# Edits to a minibinder for an archaeal Toprim domain-containing protein

The target is a Toprim domain-containing protein from a Thermoplasmata archaeon.

Target sequence: MTRSRDQDRLDFIERLLDELREREADVAIIVEGSRDVTSLEALDVPGPIIKINVGSSLLNFCESVAREYASFIILTDWDRTGKQLAVRLEELLRSTGAEVNVIFRRRLGGSLPYQIHDVESIHGHVERLRNAVGIKERRPPPG

Starting binder sequence: NKPLTPEEEAELRRIFEEMVAEAQAAGYNLLQRADRKELKKRFRAKNPGYEKHARAFQKLSMELIVELLKRLKKEAEAAAAQ

This is the structural model for those sequences.
């Protein structure tokens, strides 16, 4: 049976999400907000997932999380501000001696449709792909 | 990928804690990533009947490792404060 384009897209993004699911337990994911955390949790991405603390300076945030974790994956939004934030987080976290992965953010962003620019929206995107694939696989006409 | 029942989760947690105790008795240092990685590998190998639960099993395994690491760090901090 020939695979649909939606199945290919779903498989590709699920493989990227599997990289997050299979990461080492001491690798923390940093996101911008609580809705990003909710999106990743709904996609069965386990913790630790850390929301940037808006009540302190970015330096203080980075020093605080670096006391608990030595390795990080940065998943800020794929807009201009999110890219600038990723660069700043990388700089500050590396200055503490931490390992920082900014490459995953670029790879994941590259897998997303043009109109999706934040982590918050990924769960909805994956749900839409799952529904499109499920409808084609499970629904016999007349429906 | 089937979800785990509460009974399956409880049994897996019990097995995991037995394996933690065995690993510590064998001299593993579970504050080190390599030793946690080996523990996780053995945990999967000891529970082969969950291949149809792959995502739920992976999620539980990671939760158990994260909980363990937090516990061990707290114990290490307490010992250092003596």
């Amino acid at each position: 049976m020939t695979r649909s384009r939606d199945q290919d897209r779903l498989d590709f993004i699920e493989r990227l999400l599997d990289e997050l699911r299979e990461r080492e337990a001491d690798v923390a994911i940093i996101v911008e907000g609580s809705r990003d955390v909710t999106s990743l949790e709904a996609l069965d991405v386990p913790g630790p997932i850390i929301k940037i603390n808006v009540g302190s300076s970015l330096l203080n945030f980075c020093e605080s999380v670096a006391r608990e974790y030595a390795s990080f994956i940065i998943l800020t939004d794929w807009d201009r501000t999110g890219k600038q934030l990723a660069v700043r987080l990388e700089e500050l976290l590396r200055s503490t001696g931490a390992e920082v992965n900014v490459i995953f953010r670029r790879r994941l962003g590259g897998s997303l449709p043009y109109q999706i620019h934040d982590v918050e929206s990924i769960h909805g995107h994956v749900e839409r792909l799952r529904n499109a694939v499920g409808i084609k696989e499970r629904r016999p006409p007349p429906g | 990928n089937k979800p785990l029942t509460p009974e399956e989760e409880a049994e897996l947690r019990r097995i995991f804690e037995e394996m933690v105790a065995e690993a510590q008795a064998a001299g593993y240092n579970l504050l080190q990533r390599a030793d946690r990685k080996e523990l996780k590998k053995r945990f999967r190998a000891k529970n082969p009947g969950y291949e149809k639960h792959a995502r739920a099993f992976q999620k539980l395994s990671m939760e158990l490792i994260v909980e363990l690491l937090k516990r061990l760090k707290k114990e290490a901090e307490a010992a250092a404060a003596q």

All structures and binding outcomes described here are computational estimates, and none has been measured.

## 1. R55K, Q58M and M62F

Together, R55K, Q58M and M62F are predicted to diminish binding relative to the starting design. They shorten a basic side chain, remove an amide and add an aromatic ring along the binder's third helix. Neither design can be placed reliably on the target, so contacts offer no explanation.

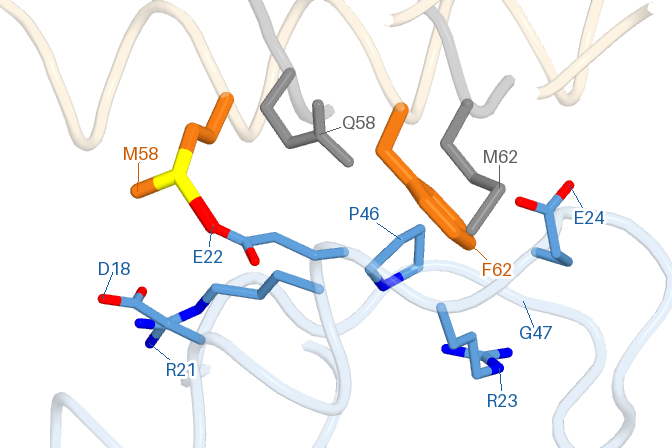
M62F and Q58M near target D18, R21 to E24, P46 and G47, with old side chains in gray, new ones in orange and target residues in blue. Dashes in these pictures mark polar contacts in a single prediction; a bond that most other predictions lack is treated as absent in the text.

## 2. K37Y and L69Y

A variant with K37Y and L69Y is expected to reduce affinity. Tyrosine replaces a lysine in the binder's second helix and a leucine in its third. The binding mode remains uncertain, and the starting design stays in place.

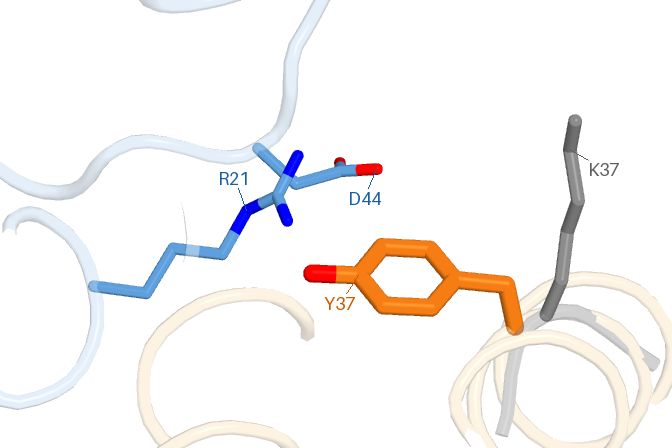
K37Y with target R21 and D44, the old binder overlaid on the new pose.

## 3. R55S and K73Q

The prediction for R55S with K73Q is diminished binding. Each removes a positive charge from the third helix, which might matter beside acidic target residues, but without a dependable pose this is conjecture.

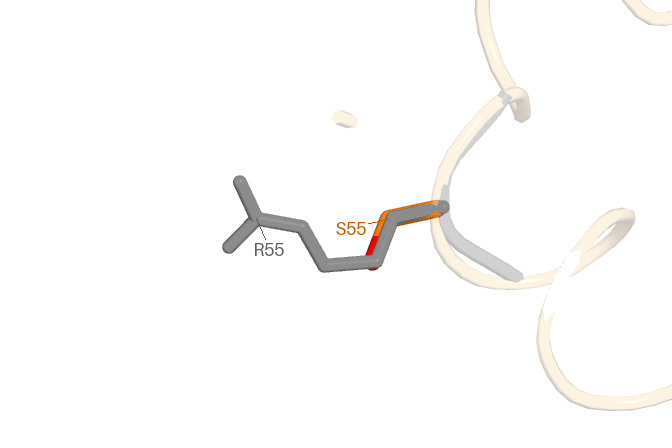
R55S, with the old binder overlaid on the new pose and no target residue near enough to draw.

## 4. K2L, K52S and I65M

Combining K2L, K52S and I65M is predicted to boost binding greatly. A defined complex now emerges, with the binder's second and third helices against the target. Yet the loop residues L2 and S52 make no lasting contact, and M65, in the third helix, only grazes target A25.

So little direct contact suggests an indirect effect, perhaps on how the helices are presented, and no single edit can take the credit. All three are carried forward.

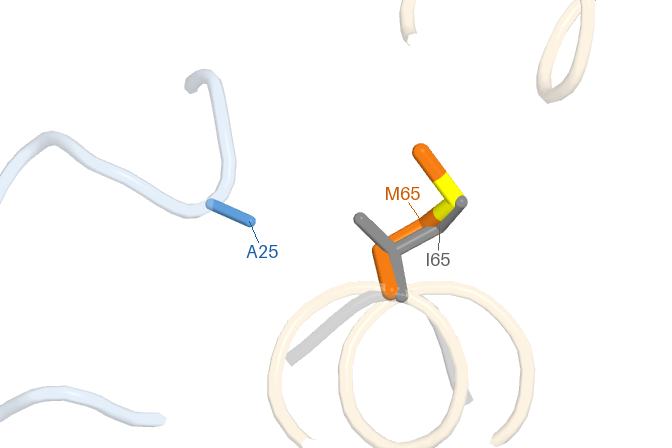
I65M beside target A25.

## 5. K37I and V66M

With K37I and V66M, affinity is expected to be sharply reduced. In the best design so far, binder K37 lies against target E24 and binder V66 against target A25, whereas the variant has no reliable placement. Isoleucine removes a positive charge near an acidic residue, and methionine puts a longer chain where compact valine fits. Either could be responsible.

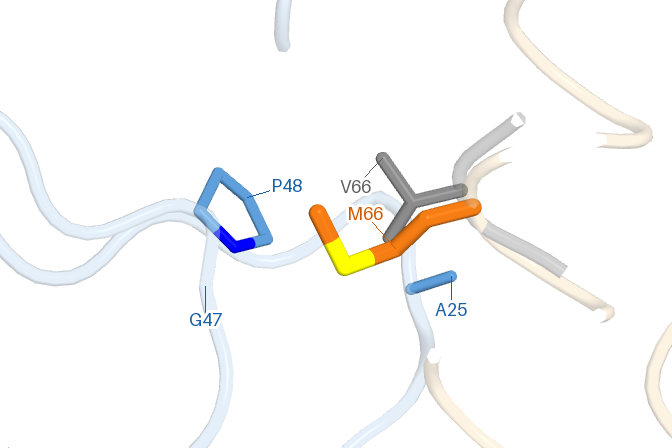
V66M near target A25, G47 and P48.

## 6. R55I, Q58N and M62F

The set R55I, Q58N and M62F is predicted to diminish binding severely. Before the edits, binder R55 forms salt bridges with target E14 and D18, Q58 rests against target R21, and M62 covers target R23, A25 and P46. Afterwards the pose is uncertain. Losing the charge, shortening the amide side chain and exchanging flexible methionine for a rigid ring are all plausible costs, which this variant cannot separate.

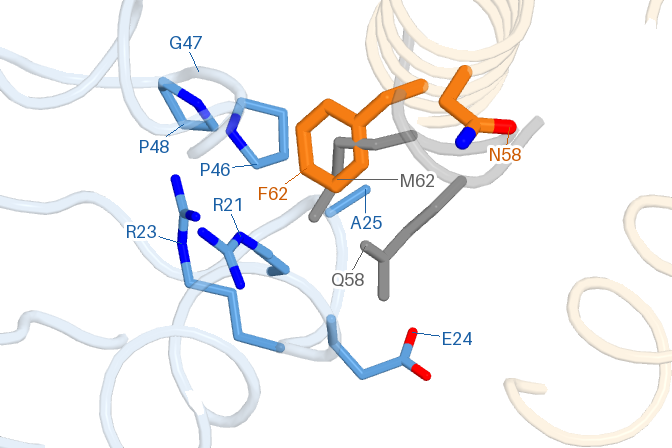
M62F and Q58N near target R21, R23 to A25 and P46 to P48.

## 7. E9K and E63Q

E9K and E63Q together are expected to enhance affinity. Neither position, in the first and third helices respectively, holds a contact with the target before or after. Elsewhere, binder K40 gains a salt bridge to target E24, and binder M62 extends its contact to target G47.

The edits make the binder more positive, which may suit this acidic part of the target, although their separate contributions are unknown. Both are kept.

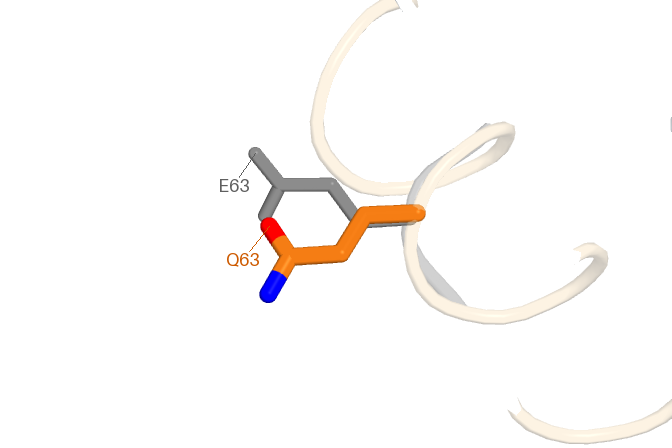
E63Q, with no target residue close enough to show.

## 8. H53K

H53K leaves predicted binding essentially unchanged. This binder loop position stays clear of the target as either histidine or lysine, so added positive charge does not appear to help everywhere. The edit is not retained.

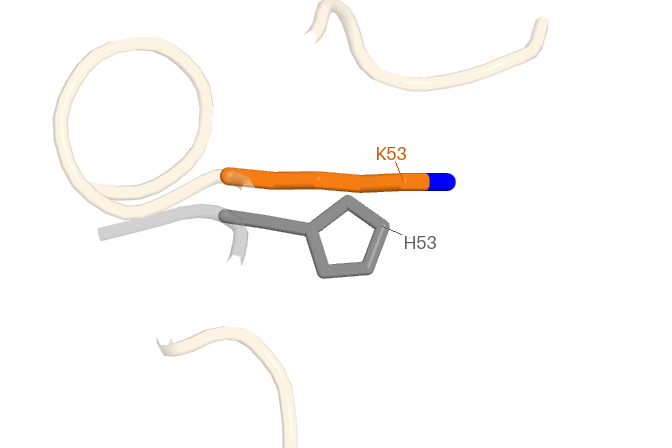
H53K, with no target residue within drawing distance.

## 9. R36H

Reduced affinity is expected for R36H. Arginine at this position in the second helix forms a salt bridge with target D26, while histidine only brushes target E24 and D26. The binder's K40 bridge to target E24 and its M62 contact with target G47 also disappear. Histidine is shorter and mostly neutral, so it probably cannot secure this acidic loop as arginine does.

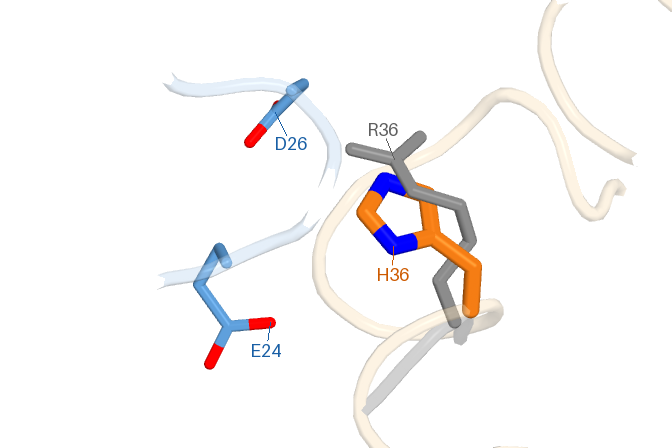
R36H beside target E24 and D26.

## 10. R55Q

On its own, R55Q is predicted to diminish binding greatly. In the best design so far, binder R55 forms a salt bridge with target D18 and lies against target R21 and D44, despite sharing the positive charge of R21. With glutamine, the complex is no longer well defined. A neutral amide can donate hydrogen bonds but cannot form an ion pair, which suggests that arginine's charge and reach outweigh any repulsion from R21.

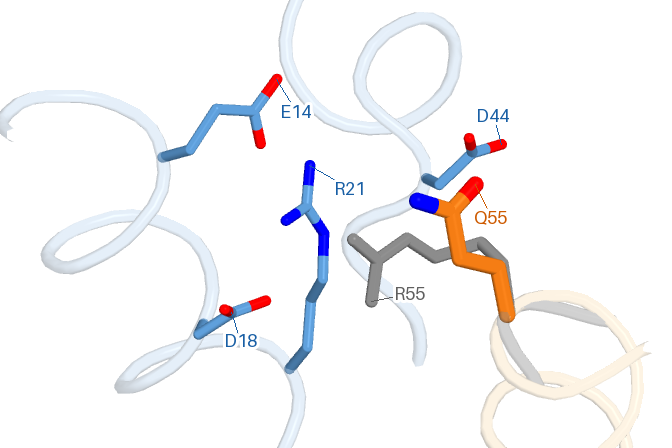
R55Q with target E14, D18, R21 and D44, the variant overlaid on the earlier design's pose.

## 11. L69K

The edit L69K is expected to reduce affinity substantially. Binder L69, in the third helix, rests against target D26, and lysine leaves the binder without a dependable placement. An aspartate might seem to invite a positive partner, but binder R36 already pairs with it. The role of position 69 is more likely a close nonpolar fit.

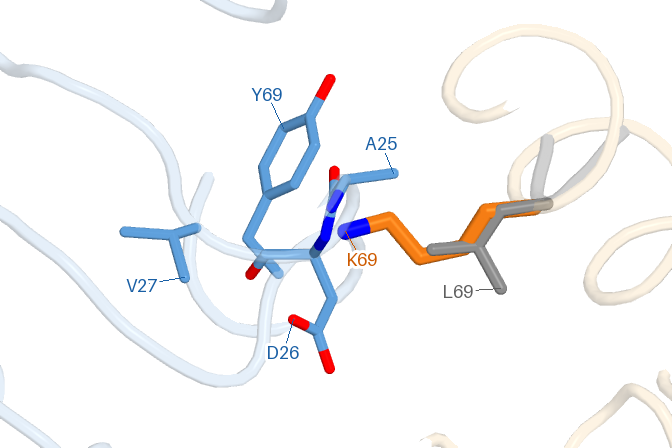
L69K with target A25, D26, V27 and Y69, the variant overlaid on the earlier design's pose.

## 12. S61Q

S61Q is predicted to boost binding. Neither serine nor glutamine keeps in touch with the target, so direct contacts do not explain the gain. Glutamine favors helices more than serine does and may steady the third helix next to M62. The edit joins the best design so far.

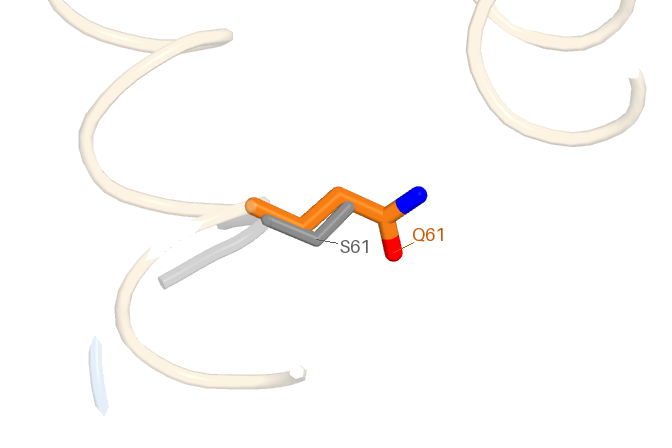
S61Q, with no target residue near enough to appear.

## 13. V66A

For V66A, a large reduction in affinity is expected. Binder V66 sits against target A25 and P48, and with alanine the pose becomes uncertain. Removing valine's methyl groups probably leaves this small nonpolar site underfilled. The earlier variant containing V66M hints that a longer chain is no remedy, although it also altered K37.

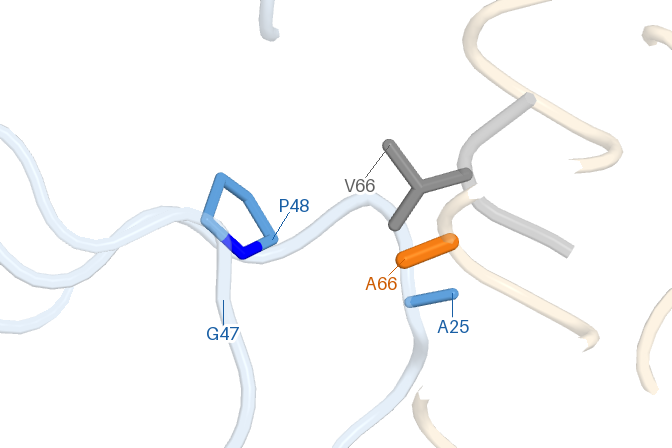
V66A near target A25, G47 and P48.

## 14. R33M, R55K and L69F

Binding is predicted to be strongly diminished by R33M, R55K and L69F together. Binder R33, in the second helix, lies along target E24 and forms salt bridges with target D26 and E99, which methionine cannot do. Lysine keeps the charge of R55 but lacks its broad guanidinium group, and phenylalanine is bulkier than L69 against target D26. The variant has no settled pose, and the loss cannot be assigned to one edit.

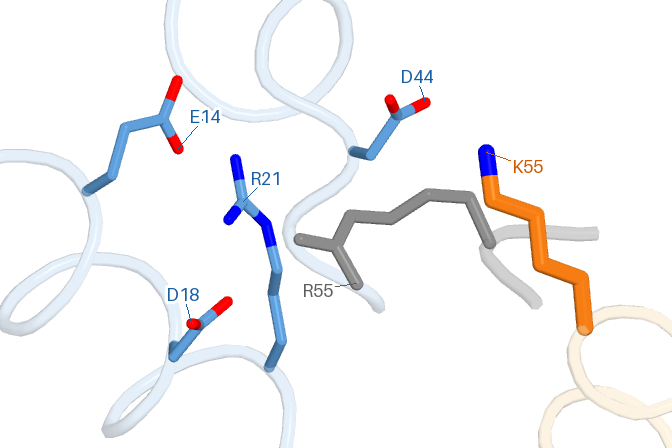
R55K near target E14, D18, R21 and D44.

## 15. R55I

Made alone, R55I is expected to reduce affinity greatly. Isoleucine still meets target D44, but the salt bridge to target D18 and the contact with target R21 are gone. Binder K59 also leaves target P46, and binder M62 leaves target G47. As with glutamine, a neutral side chain seems unable to replace arginine, which may also hold the neighboring turns of the helix against the target.

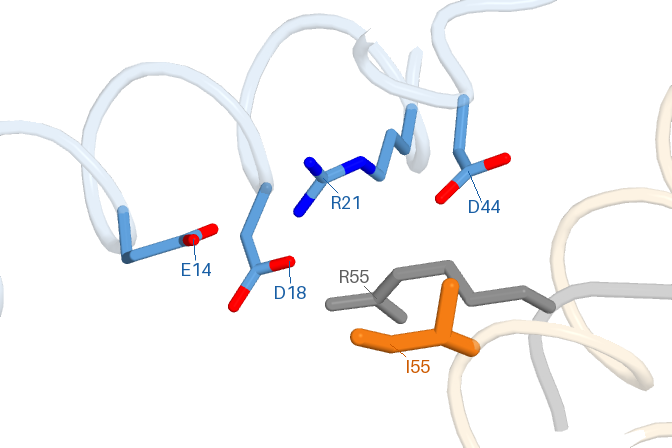
R55I near target E14, D18, R21 and D44.

## 16. E22R and K73R

The binder edits E22R and K73R are predicted to diminish binding markedly. Position 22, in the first helix, has no persistent target contact with either side chain. In the third helix, R73 preserves the hydrogen bond that K73 makes to the backbone of target E68. The contacts therefore leave this loss unexplained, and either edit could underlie it.

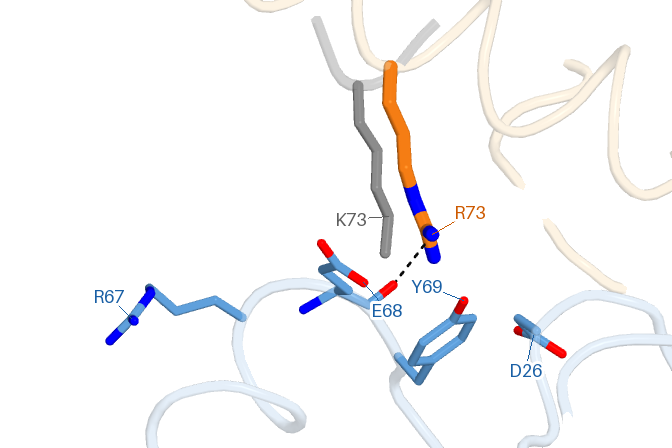
K73R near target D26, R67, E68 and Y69.

## 17. K73E

K73E is expected to reduce affinity steeply. The hydrogen bond from binder K73 to the backbone of target E68 gives way to a glancing contact. Glutamate cannot donate to a backbone carbonyl as lysine can, and it brings negative charge toward an acidic residue. Both may contribute, though the preceding variant shows that keeping the bond is no guarantee.

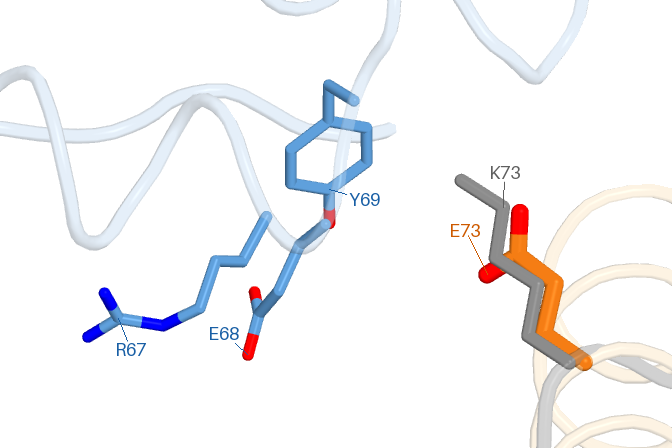
K73E beside target R67, E68 and Y69.

## 18. K73P

Proline at the same position, K73P, is predicted to diminish binding, though less than glutamate does. The bond to target E68 is lost and P73 has no stable target contact, while binder L69 gains contact with target A25. That gain and the absence of a repelling charge may soften the cost.

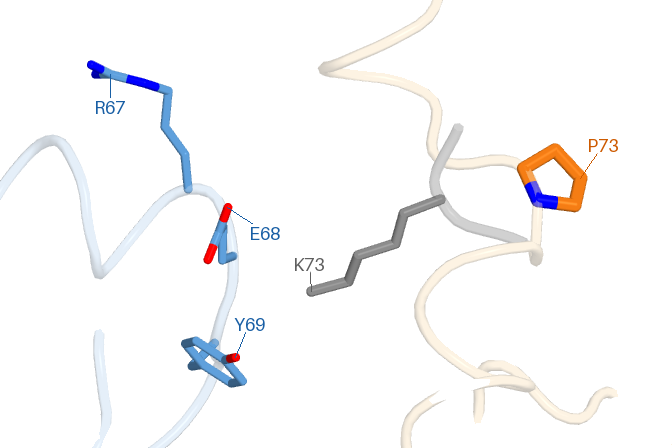
K73P beside target R67, E68 and Y69.

## 19. K70P

With K70P comes a large expected reduction in affinity. Binder K70 only skims target Y69, and proline loses that touch, while binder L69 again gains contact with target A25. So faint a contact hardly accounts for the result. More likely, proline distorts the third helix between V66 and K73, since it lacks the backbone amide hydrogen that a helix needs.

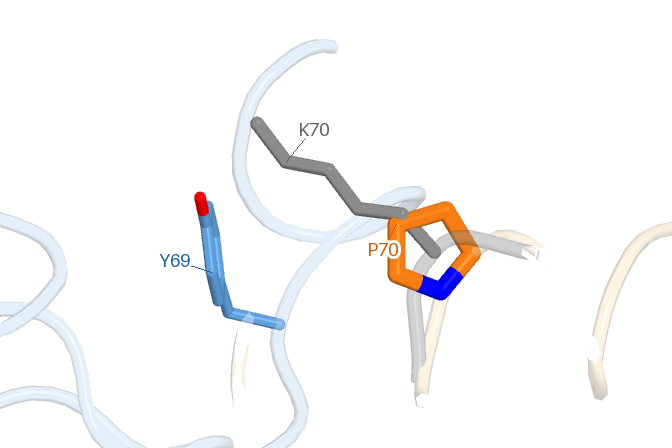
K70P beside target Y69.

## What the target wants from a binder

The best design overall is variant 12, which carries K2L, E9K, K52S, S61Q, E63Q and I65M. It has a confidently modelled interface and is predicted to bind far better than the starting design.

Final binder sequence: NLPLTPEEKAELRRIFEEMVAEAQAAGYNLLQRADRKELKKRFRAKNPGYESHARAFQKLQMQLMVELLKRLKKEAEAAAAQ

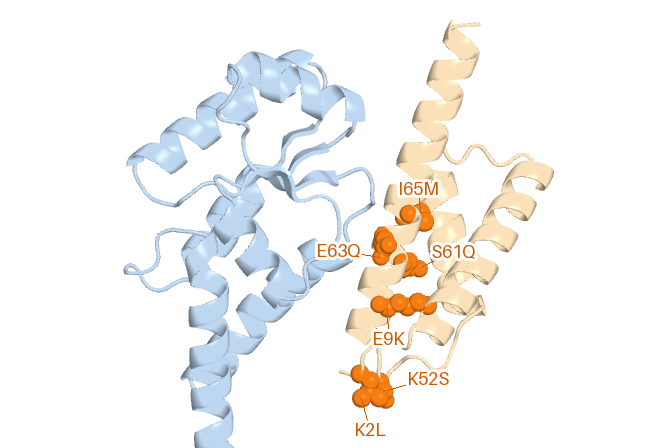
The whole final complex, with the target in pale blue, the binder in pale orange and side chains that differ from the start as orange spheres.

The predictions favor long, basic side chains on the binder's second helix, facing the target's acidic residues. Binder R33 pairs with target D26 and E99, R36 with D26, K40 with E24 and R44 with E22, while binder K37 lies along target E24. Of these, only R36 is tested alone, and arginine is preferred there to histidine.

On the third helix, they favor a nonpolar center with basic ends. Binder M62 covers target R23, A25, P46 and G47, V66 fits against target A25 and P48, and L69 rests on target D26. At one end, arginine at binder position 55 pairs with target D18, and at the other, lysine at 73 bonds to the backbone of target E68. Binder Q58 adds a hydrogen bond to target E22, and binder K59 meets target P46.

The changes to avoid, according to the predictions, are neutral residues at binder position 55, a smaller side chain at 66, lysine at 69, an acid at 73 and proline at 70 or 73. The predicted gains all come from edits with little or no direct target contact, so the modelling favors preserving the contact residues and adjusting the charge and helix support around them.